# Designing a minibinder against an HTH araC/xylS-type domain

The target is an HTH araC/xylS-type domain-containing protein from Eubacteriales.

Target sequence: MQAANTKRLQSVFRYIKNNYTQAIDLKQLADIACLSVGHFCRIFKKLTGRSAIDYITQLRVEKAALLLRQGEYNIKEIAFATGFNDSNYFTRVFKKYKNTAPSEFKKRLAGEDSSHTKEARIM

Starting minibinder sequence: DIELLKRLAKENPPLFIIYAFDFMGEKQKEGKEEFAKAFIEVIKIFIENGLEELAKNFAEIFKDELKQ

This is the structural model for those sequences.
């Protein structure tokens, strides 16, 4: 039971890509893969190095970092736009993945305003 | 696109994995030789970014398709 074929795993990742800012049901991911929830969780962790919940959270954090770069939204708006229901939780996990709080990350982007110039490419 | 995959592996590893699956799927439609070349390129990107264990697991998924 090589189990999930490549097409079904591709469908799982595509579903996550299109839906990660909304609630995702773990059972639905397992159904797409044609696996039990337990088997899905084990295979997903092998493939990605993390649980499906942690994986989706990281995608949300990367999207949040992108939105912080755009500068149009406050931290609470970004948390909710990226699928977090709790700004404190958002701040904690953002810091886990980016090694800085969202507010500090935004300040660094302001200090990197010259990143719209050629100097940023040197890095 | 290989350049996009290289950039994503550095900047957004979760998204890299999604796009790697899409890339393999597209190359499979192009035939066995293109699929094998794509596989090698994707594995190289995993390794270059310190993701060797994940590379092994990614390879296991496509193992039977590479044998044909």

Every structure and every change in binding described here comes from a prediction model; nothing has been measured at the bench.

## 1. F21Y

The first mutation is F21Y, in helix 2 of the binder. In the parent sequence, F21 rests against the target's Q10 and F13, and its backbone hydrogen-bonds to Q10. The mutant is predicted to impair binding, so F21 stays. Y21 keeps all of those contacts, and the binder's I18 even gains one with the target's Y55, so the contacts do not explain the loss. A possible reason is that tyrosine brings a polar hydroxyl to a spot where the target offers the aromatic ring of F13.

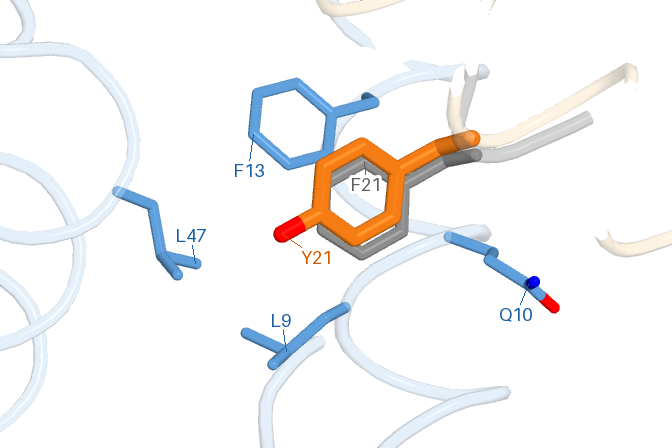
Close-up of F21Y, with the old side chain in gray, the new one in orange and the target's L9, Q10, F13 and L47 in blue. Here and below, any dashes link polar atoms that lie close in one sampled model; the discussion ignores those that don't recur across predictions.

## 2. L54Q, N57A, I61L

Three mutations in helix 4 come together. In the parent sequence, L54 touches the target's T48. N57 lies against K46 and hydrogen-bonds to its backbone, while I61 sits among T6, L9 and L47. This mutant ranks better, and all three changes are carried forward. Q54 now reaches L47 and G49 as well as T48. A57 gives up the hydrogen bond but touches both K46 and L47, and L61 adds A4 to its neighbors. The broader contact probably helps, though the three mutations cannot be credited separately.

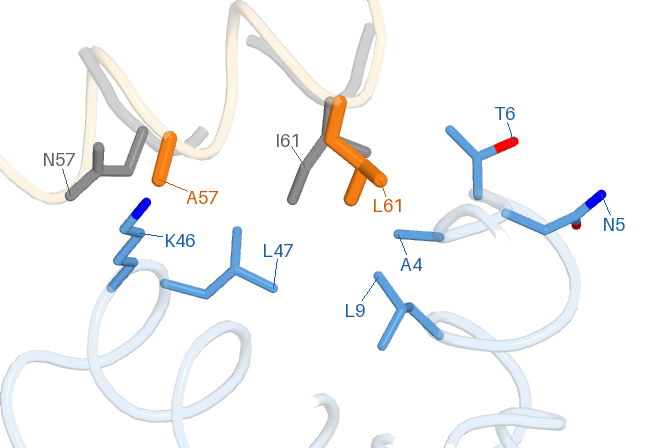
Close-up of I61L and N57A, with the target's A4, N5, T6, L9, K46 and L47.

## 3. K6R

K6 is in helix 1 and has no lasting contact with the target. K6R swaps one positively charged side chain for another. Computed binding is about the same, and the parent sequence is kept. R6 finds no partner on the target either. A change that preserves charge, at a position away from the interface, would be expected to matter little.

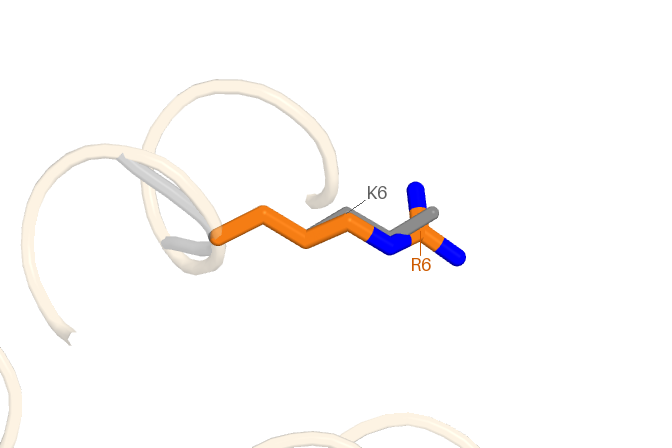
Close-up of K6R, with no target residue close enough to be drawn.

## 4. I18L, F46L, L61I

This mutant changes three helices. I18, in helix 2, lies against the target's F13, K17, Y55 and L59. F46, in helix 3, does not touch the target. L61, in helix 4, contacts A4, T6, L9 and L47, and L61I returns it to the starting residue. Predicted affinity falls a long way, and none of the three is kept. L18 holds on to K17 alone, and I61 loses A4. Elsewhere, P14 lets go of L59, and Q54 of T48 and G49. Lost contact on both sides of the interface is a likely cause, but this mutant alone cannot say which mutation does the most harm.

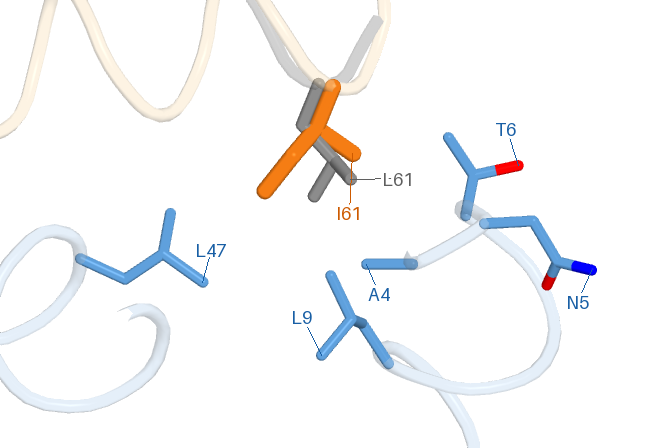
Close-up of L61I, with the target's A4, N5, T6, L9 and L47.

## 5. I17F, F21A, F62Y

I17 and F21 are in helix 2, and F62 is in helix 4. In the parent sequence, I17 touches the target's F13 and T48, F21 nestles among L9, Q10, F13 and L47, and F62 meets T6. With all three mutated, the mutant ranks far worse and is dropped. The model no longer settles on a placement for the binder, so the new side chains have no contacts worth reading. F21A removes a large aromatic group from a greasy part of the interface, which may contribute, but the mutations are not separated.

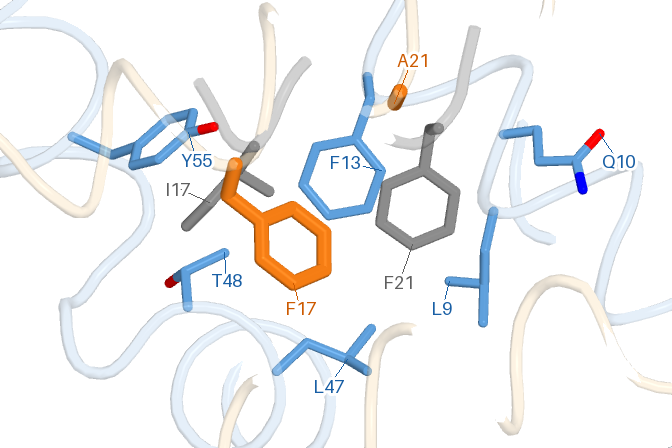
Close-up of I17F and F21A, with the target's L9, Q10, F13, L47, T48 and Y55.

## 6. N12D

N12 sits in the loop between helices 1 and 2, against the target's E62. N12D replaces a neutral side chain with a negatively charged one of nearly the same size. The mutant is predicted to impair binding, and N12 remains. D12 still touches E62, but the two now carry like charges. Repulsion between them is the likely reason.

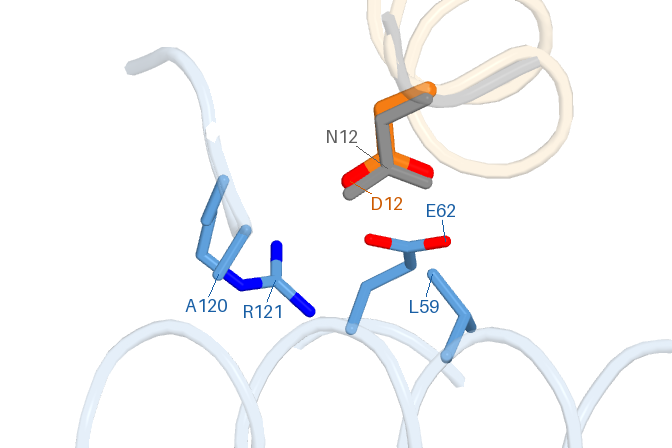
Close-up of N12D, with the target's L59, E62, A120 and R121.

## 7. E11Q, G25E, A57L

E11, in helix 1, only grazes the target's E62, and G25, in helix 2, only grazes Q10. A57, in helix 4, rests against K46 and L47. Together, the three mutations send computed binding down sharply, and the parent sequence stands. Q11 has no lasting contact. E25 forms a salt bridge with the target's R14, but the binder's D22 loses its own bridge to that residue. L57 still touches K46 and L47, while E65 loses its hydrogen bond to T6. The larger leucine may crowd this spot, although the other two changes could share the blame.

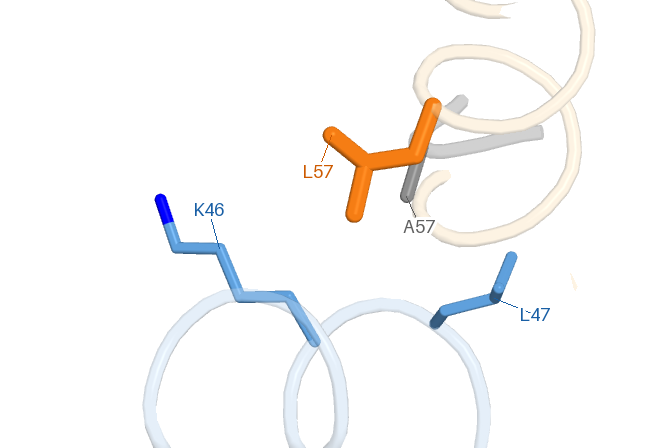
Close-up of A57L, with the target's K46 and L47.

## 8. Q28R

Q28, near the end of helix 2, makes no lasting contact with the target. Q28R is tested alone. It is predicted to improve binding, and R28 joins the parent sequence. The new side chain hydrogen-bonds to the target's T6 and lies along K7, despite the like charge there. E65 no longer rests against T6. Arginine's length and its capacity for hydrogen bonding probably outweigh the unfavorable charge.

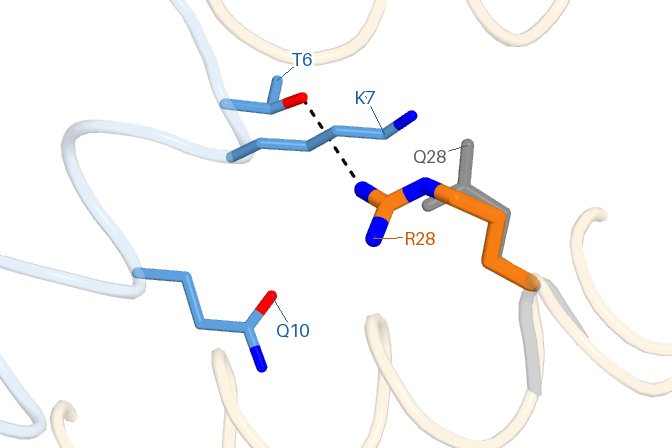
Close-up of Q28R, with the target's T6, K7 and Q10.

## 9. I18L

I18L returns, this time by itself. The parent sequence's I18 contacts the target's F13, K17, Y55 and L59. Predicted affinity falls, so isoleucine is kept. L18 touches only K17. The two side chains are equally greasy and equal in size, so shape is the likely difference: isoleucine branches closer to the backbone. I18L may therefore account for part of the harm in mutant 4, but the drop here is smaller.

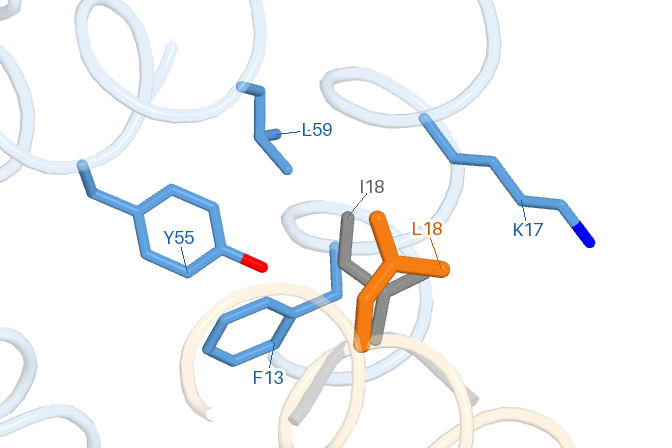
Close-up of I18L, with the target's F13, K17, Y55 and L59.

## 10. E11K, N12Q, D22T

E11 makes slight contact with the target's E62 and M123, N12 lies against E62, and D22, in helix 2, forms a salt bridge with R14. All three are replaced at once. The mutant ranks about level with the parent sequence, which is retained. K11 finds no lasting contact, Q12 hydrogen-bonds to E62, and T22 only skims Q10. Y19 also gains a hydrogen bond to the backbone of I122. The new bonds may offset the lost salt bridge, but a combined result can hide opposing effects.

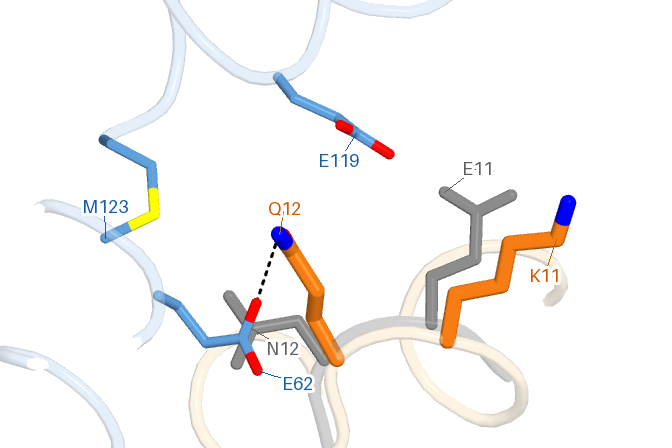
Close-up of N12Q and E11K, with the target's E62, E119 and M123.

## 11. D22Q, R28I, Q54S

In the parent sequence, D22 pairs with the target's R14, R28 hydrogen-bonds to T6 and lies along K7, and Q54 spans L47, T48 and G49. The mutations remove charge at two positions and shorten the third. Computed binding drops steeply, and all three are rejected. Q22 barely meets K17, and I28 has no lasting contact. S54 keeps only a hydrogen bond to the backbone of L47. The loss of polar and charged partners fits the result, without showing which loss weighs most.

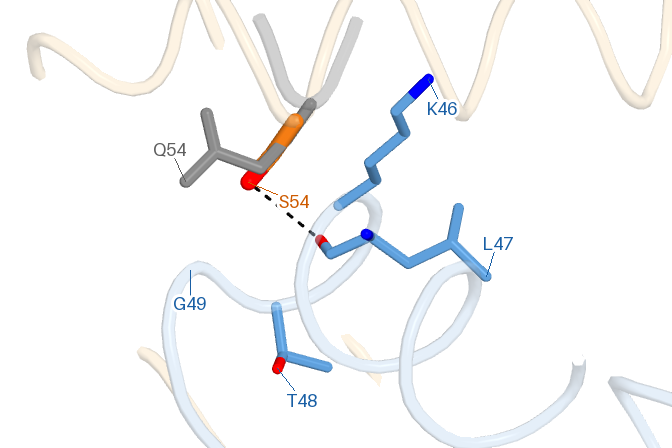
Close-up of Q54S, with the target's K46, L47, T48 and G49.

## 12. R28V, A57V, L61A

R28 again gives up its hydrogen bond to the target's T6 and its contact with K7. A57 starts out against K46 and L47, and L61 against T6, L9 and L47. The mutant ranks far worse, and the parent sequence is unchanged. No trustworthy placement emerges, so new contacts cannot be described. L61A strips away most of a greasy side chain that faces L9 and L47, a plausible weakness, though the result belongs to all three mutations.

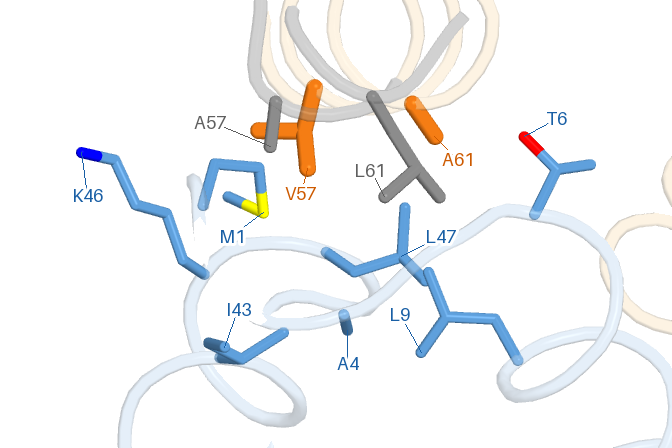
Close-up of L61A and A57V, with the target's M1, A4, T6, L9, I43, K46 and L47.

## 13. F35M

F35 lies in helix 3, away from the target. F35M exchanges an aromatic side chain for a flexible, greasy one. The prediction shows no real change in binding, and F35 stays for now. M35 does not reach the target either, which is consistent with the flat result.

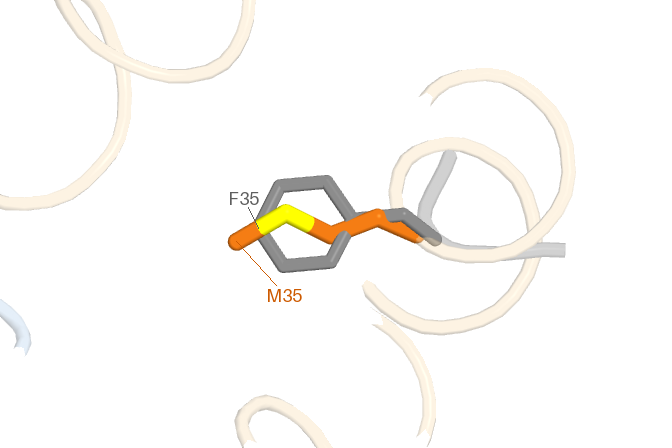
Close-up of F35M, with no target residue close enough to be drawn.

## 14. Y19K, D22E, F35M

F35M comes back with two mutations in helix 2. Y19 lies against the target's K17, and D22 forms a salt bridge with R14. This mutant is predicted to improve binding, and K19, E22 and M35 all enter the parent sequence. K19 touches I122, although it sits near the like-charged K17, and E22 now forms its salt bridge with K17. In helix 1, L4 meets I122 and L8 meets E119, while D1, at the chain's start, pairs with K118. L15 loses L59. F35M alone made no real difference, so the gain probably comes from Y19K, D22E or both.

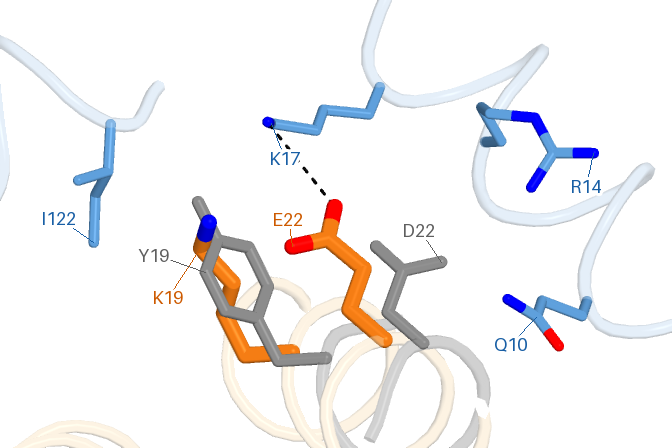
Close-up of D22E and Y19K, with the target's Q10, R14, K17 and I122.

## 15. A57Q

A57 is mutated alone here. In the parent sequence, this small side chain fits against the target's K46 and L47. With A57Q, predicted affinity falls dramatically, and alanine is kept. The binder shifts on the target, Q57 has no lasting contact, and the helix 1 contacts with K118, I122 and E119 disappear. Glutamine is both larger and more polar than alanine, so it probably does not fit this close contact.

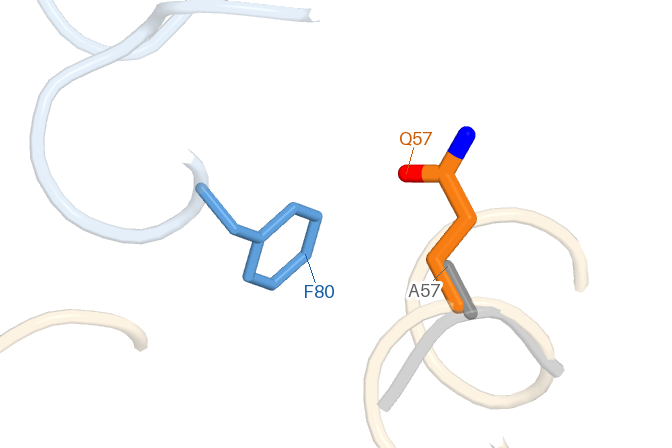
Close-up of A57Q, with the old binder laid onto the new pose and the target's F80 drawn.

## 16. G25A, Q54L, L61P

G25 lightly touches the target's Q10. Q54 contacts L47, T48 and G49, and L61 sits among A4, N5, T6, L9 and L47. Q54L restores the starting residue, while L61P puts a proline within helix 4. The mutant ranks far worse and goes no further. Its placement on the target is too uncertain to interpret. Proline tends to disrupt helices and is a likely contributor, but the other mutations are not cleared.

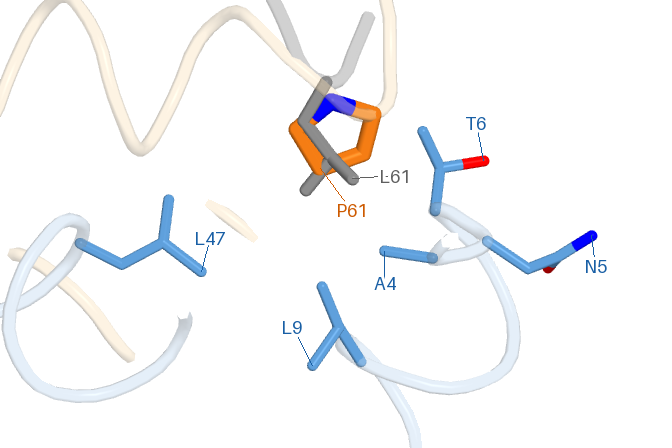
Close-up of L61P, with the variant laid onto the earlier design's pose and the target's A4, N5, T6, L9 and L47.

## 17. R7P, F21Y, F58Y

R7, in helix 1, rests against the target's S115. F21 contacts L9, Q10, F13 and L47, and F58, in helix 4, just meets L47. All three change together. Computed binding goes down heavily, and the parent sequence holds. P7 loses S115, Y21 keeps only Q10 and F13, and Y58 is much as before. The helix 1 contacts with K118, I122 and E119 vanish too. A proline in helix 1 could well disturb them, while F21Y already looked unfavorable alone in the starting design.

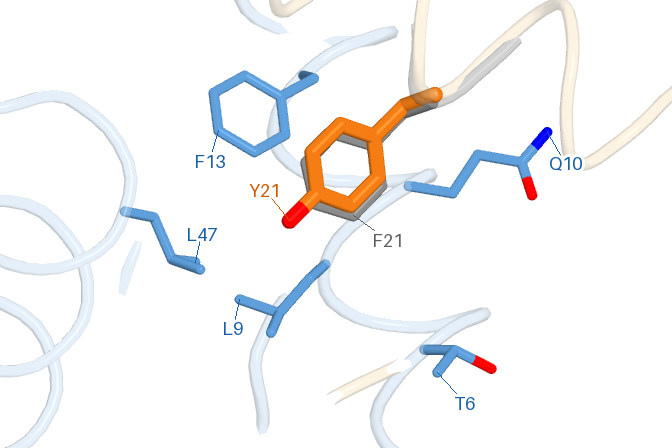
Close-up of F21Y, with the target's T6, L9, Q10, F13 and L47.

## 18. N12R, Q54D, L61S

N12 now both touches the target's E62 and hydrogen-bonds to E119. Q54 covers L47, T48 and G49, and L61 fills the space around A4, N5, T6, L9 and L47. Replacing all three is predicted to impair binding severely, and none is carried forward. The model gives no dependable placement. L61S puts a small, polar side chain where a large, greasy one faces L9 and L47, which probably hurts; the shares of N12R and Q54D remain unknown.

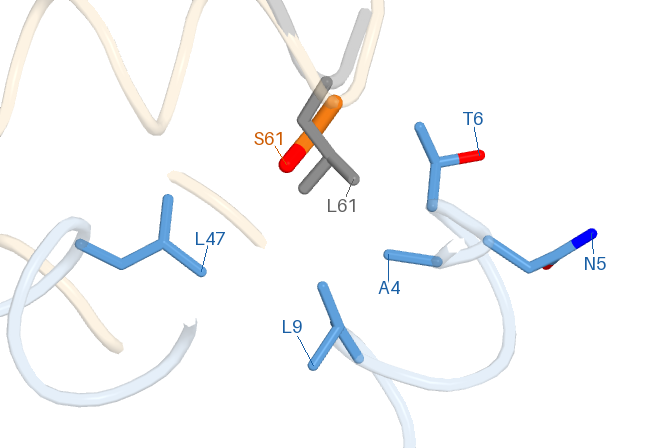
Close-up of L61S, with the variant laid onto the earlier design's pose and the target's A4, N5, T6, L9 and L47.

## 19. N12K, I17R, K19W

In the parent sequence, N12 contacts the target's E62 and E119, I17 lies against F13, and K19 touches I122 near K17. The mutant puts a positive charge at positions 12 and 17 and a bulky aromatic at 19. It ranks far worse, leaving the parent sequence as it was. Again the binder has no reliable placement. I17R places a charge where a greasy side chain meets F13, a likely problem, but the three effects cannot be separated.

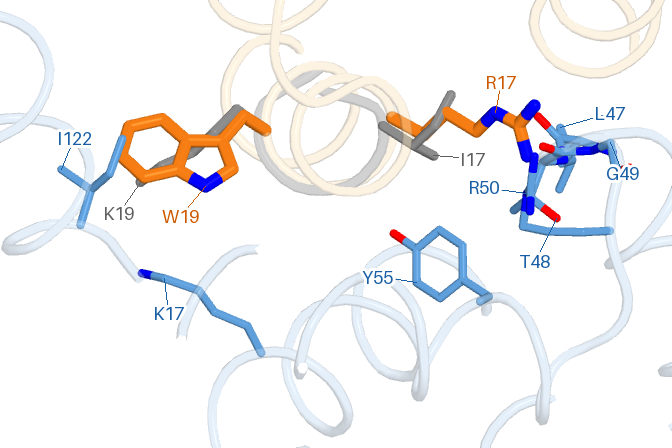
Close-up of I17R and K19W, with the variant laid onto the earlier design's pose and the target's K17, L47, T48, G49, R50, Y55 and I122.

## The final design

The best design is the mutant from section 14. It carries Y19K, D22E, Q28R, F35M, L54Q, N57A and I61L, and is predicted to bind far better than the starting sequence.

Final minibinder sequence: DIELLKRLAKENPPLFIIKAFEFMGEKRKEGKEEMAKAFIEVIKIFIENGLEEQAKAFAELFKDELKQ

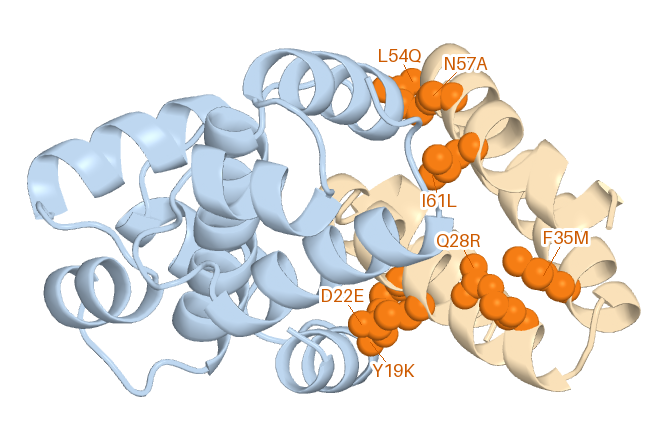
The whole final complex, with the target in pale blue, the binder in pale orange and the side chains that differ from the start as orange spheres.

## What this target wants from a binder

The predictions favor a greasy core with polar and charged contacts around it. In helix 4, position 61 favors a large aliphatic side chain against the target's L9 and L47. Leucine belongs to the best design, and alanine, serine and proline appear only in mutants that fail, always alongside other changes. Position 57 favors a small residue: glutamine fails alone, and leucine and valine fail in company. Glutamine suits position 54, where it spans L47, T48 and G49, though its benefit is never isolated.

In helix 2, I18 and F21 are worth keeping. Even the mild changes I18L and F21Y are predicted to cost affinity when made alone. I17 also looks best left greasy, on weaker evidence, since I17F and I17R were tested only in combinations.

Around this core, charge and reach matter. Arginine at position 28 has the clearest support, as a single mutation that reaches the target's T6. An acidic residue at position 22 can pair with R14 or K17, but D22T was tolerated in a combination, so the pairing may not be essential. Lysine at position 19 came with E22, and its own share is unknown. At position 12, near E62 and E119, neutral asparagine is the safe choice: aspartate is predicted to hurt, and lysine and arginine appear only in failed combinations.

Positions 6 and 35 lie away from the target, and the mild swaps tried there barely matter. The things to avoid are bulk at 57, a negative charge at 12 and, more tentatively, proline within helices 1 and 4.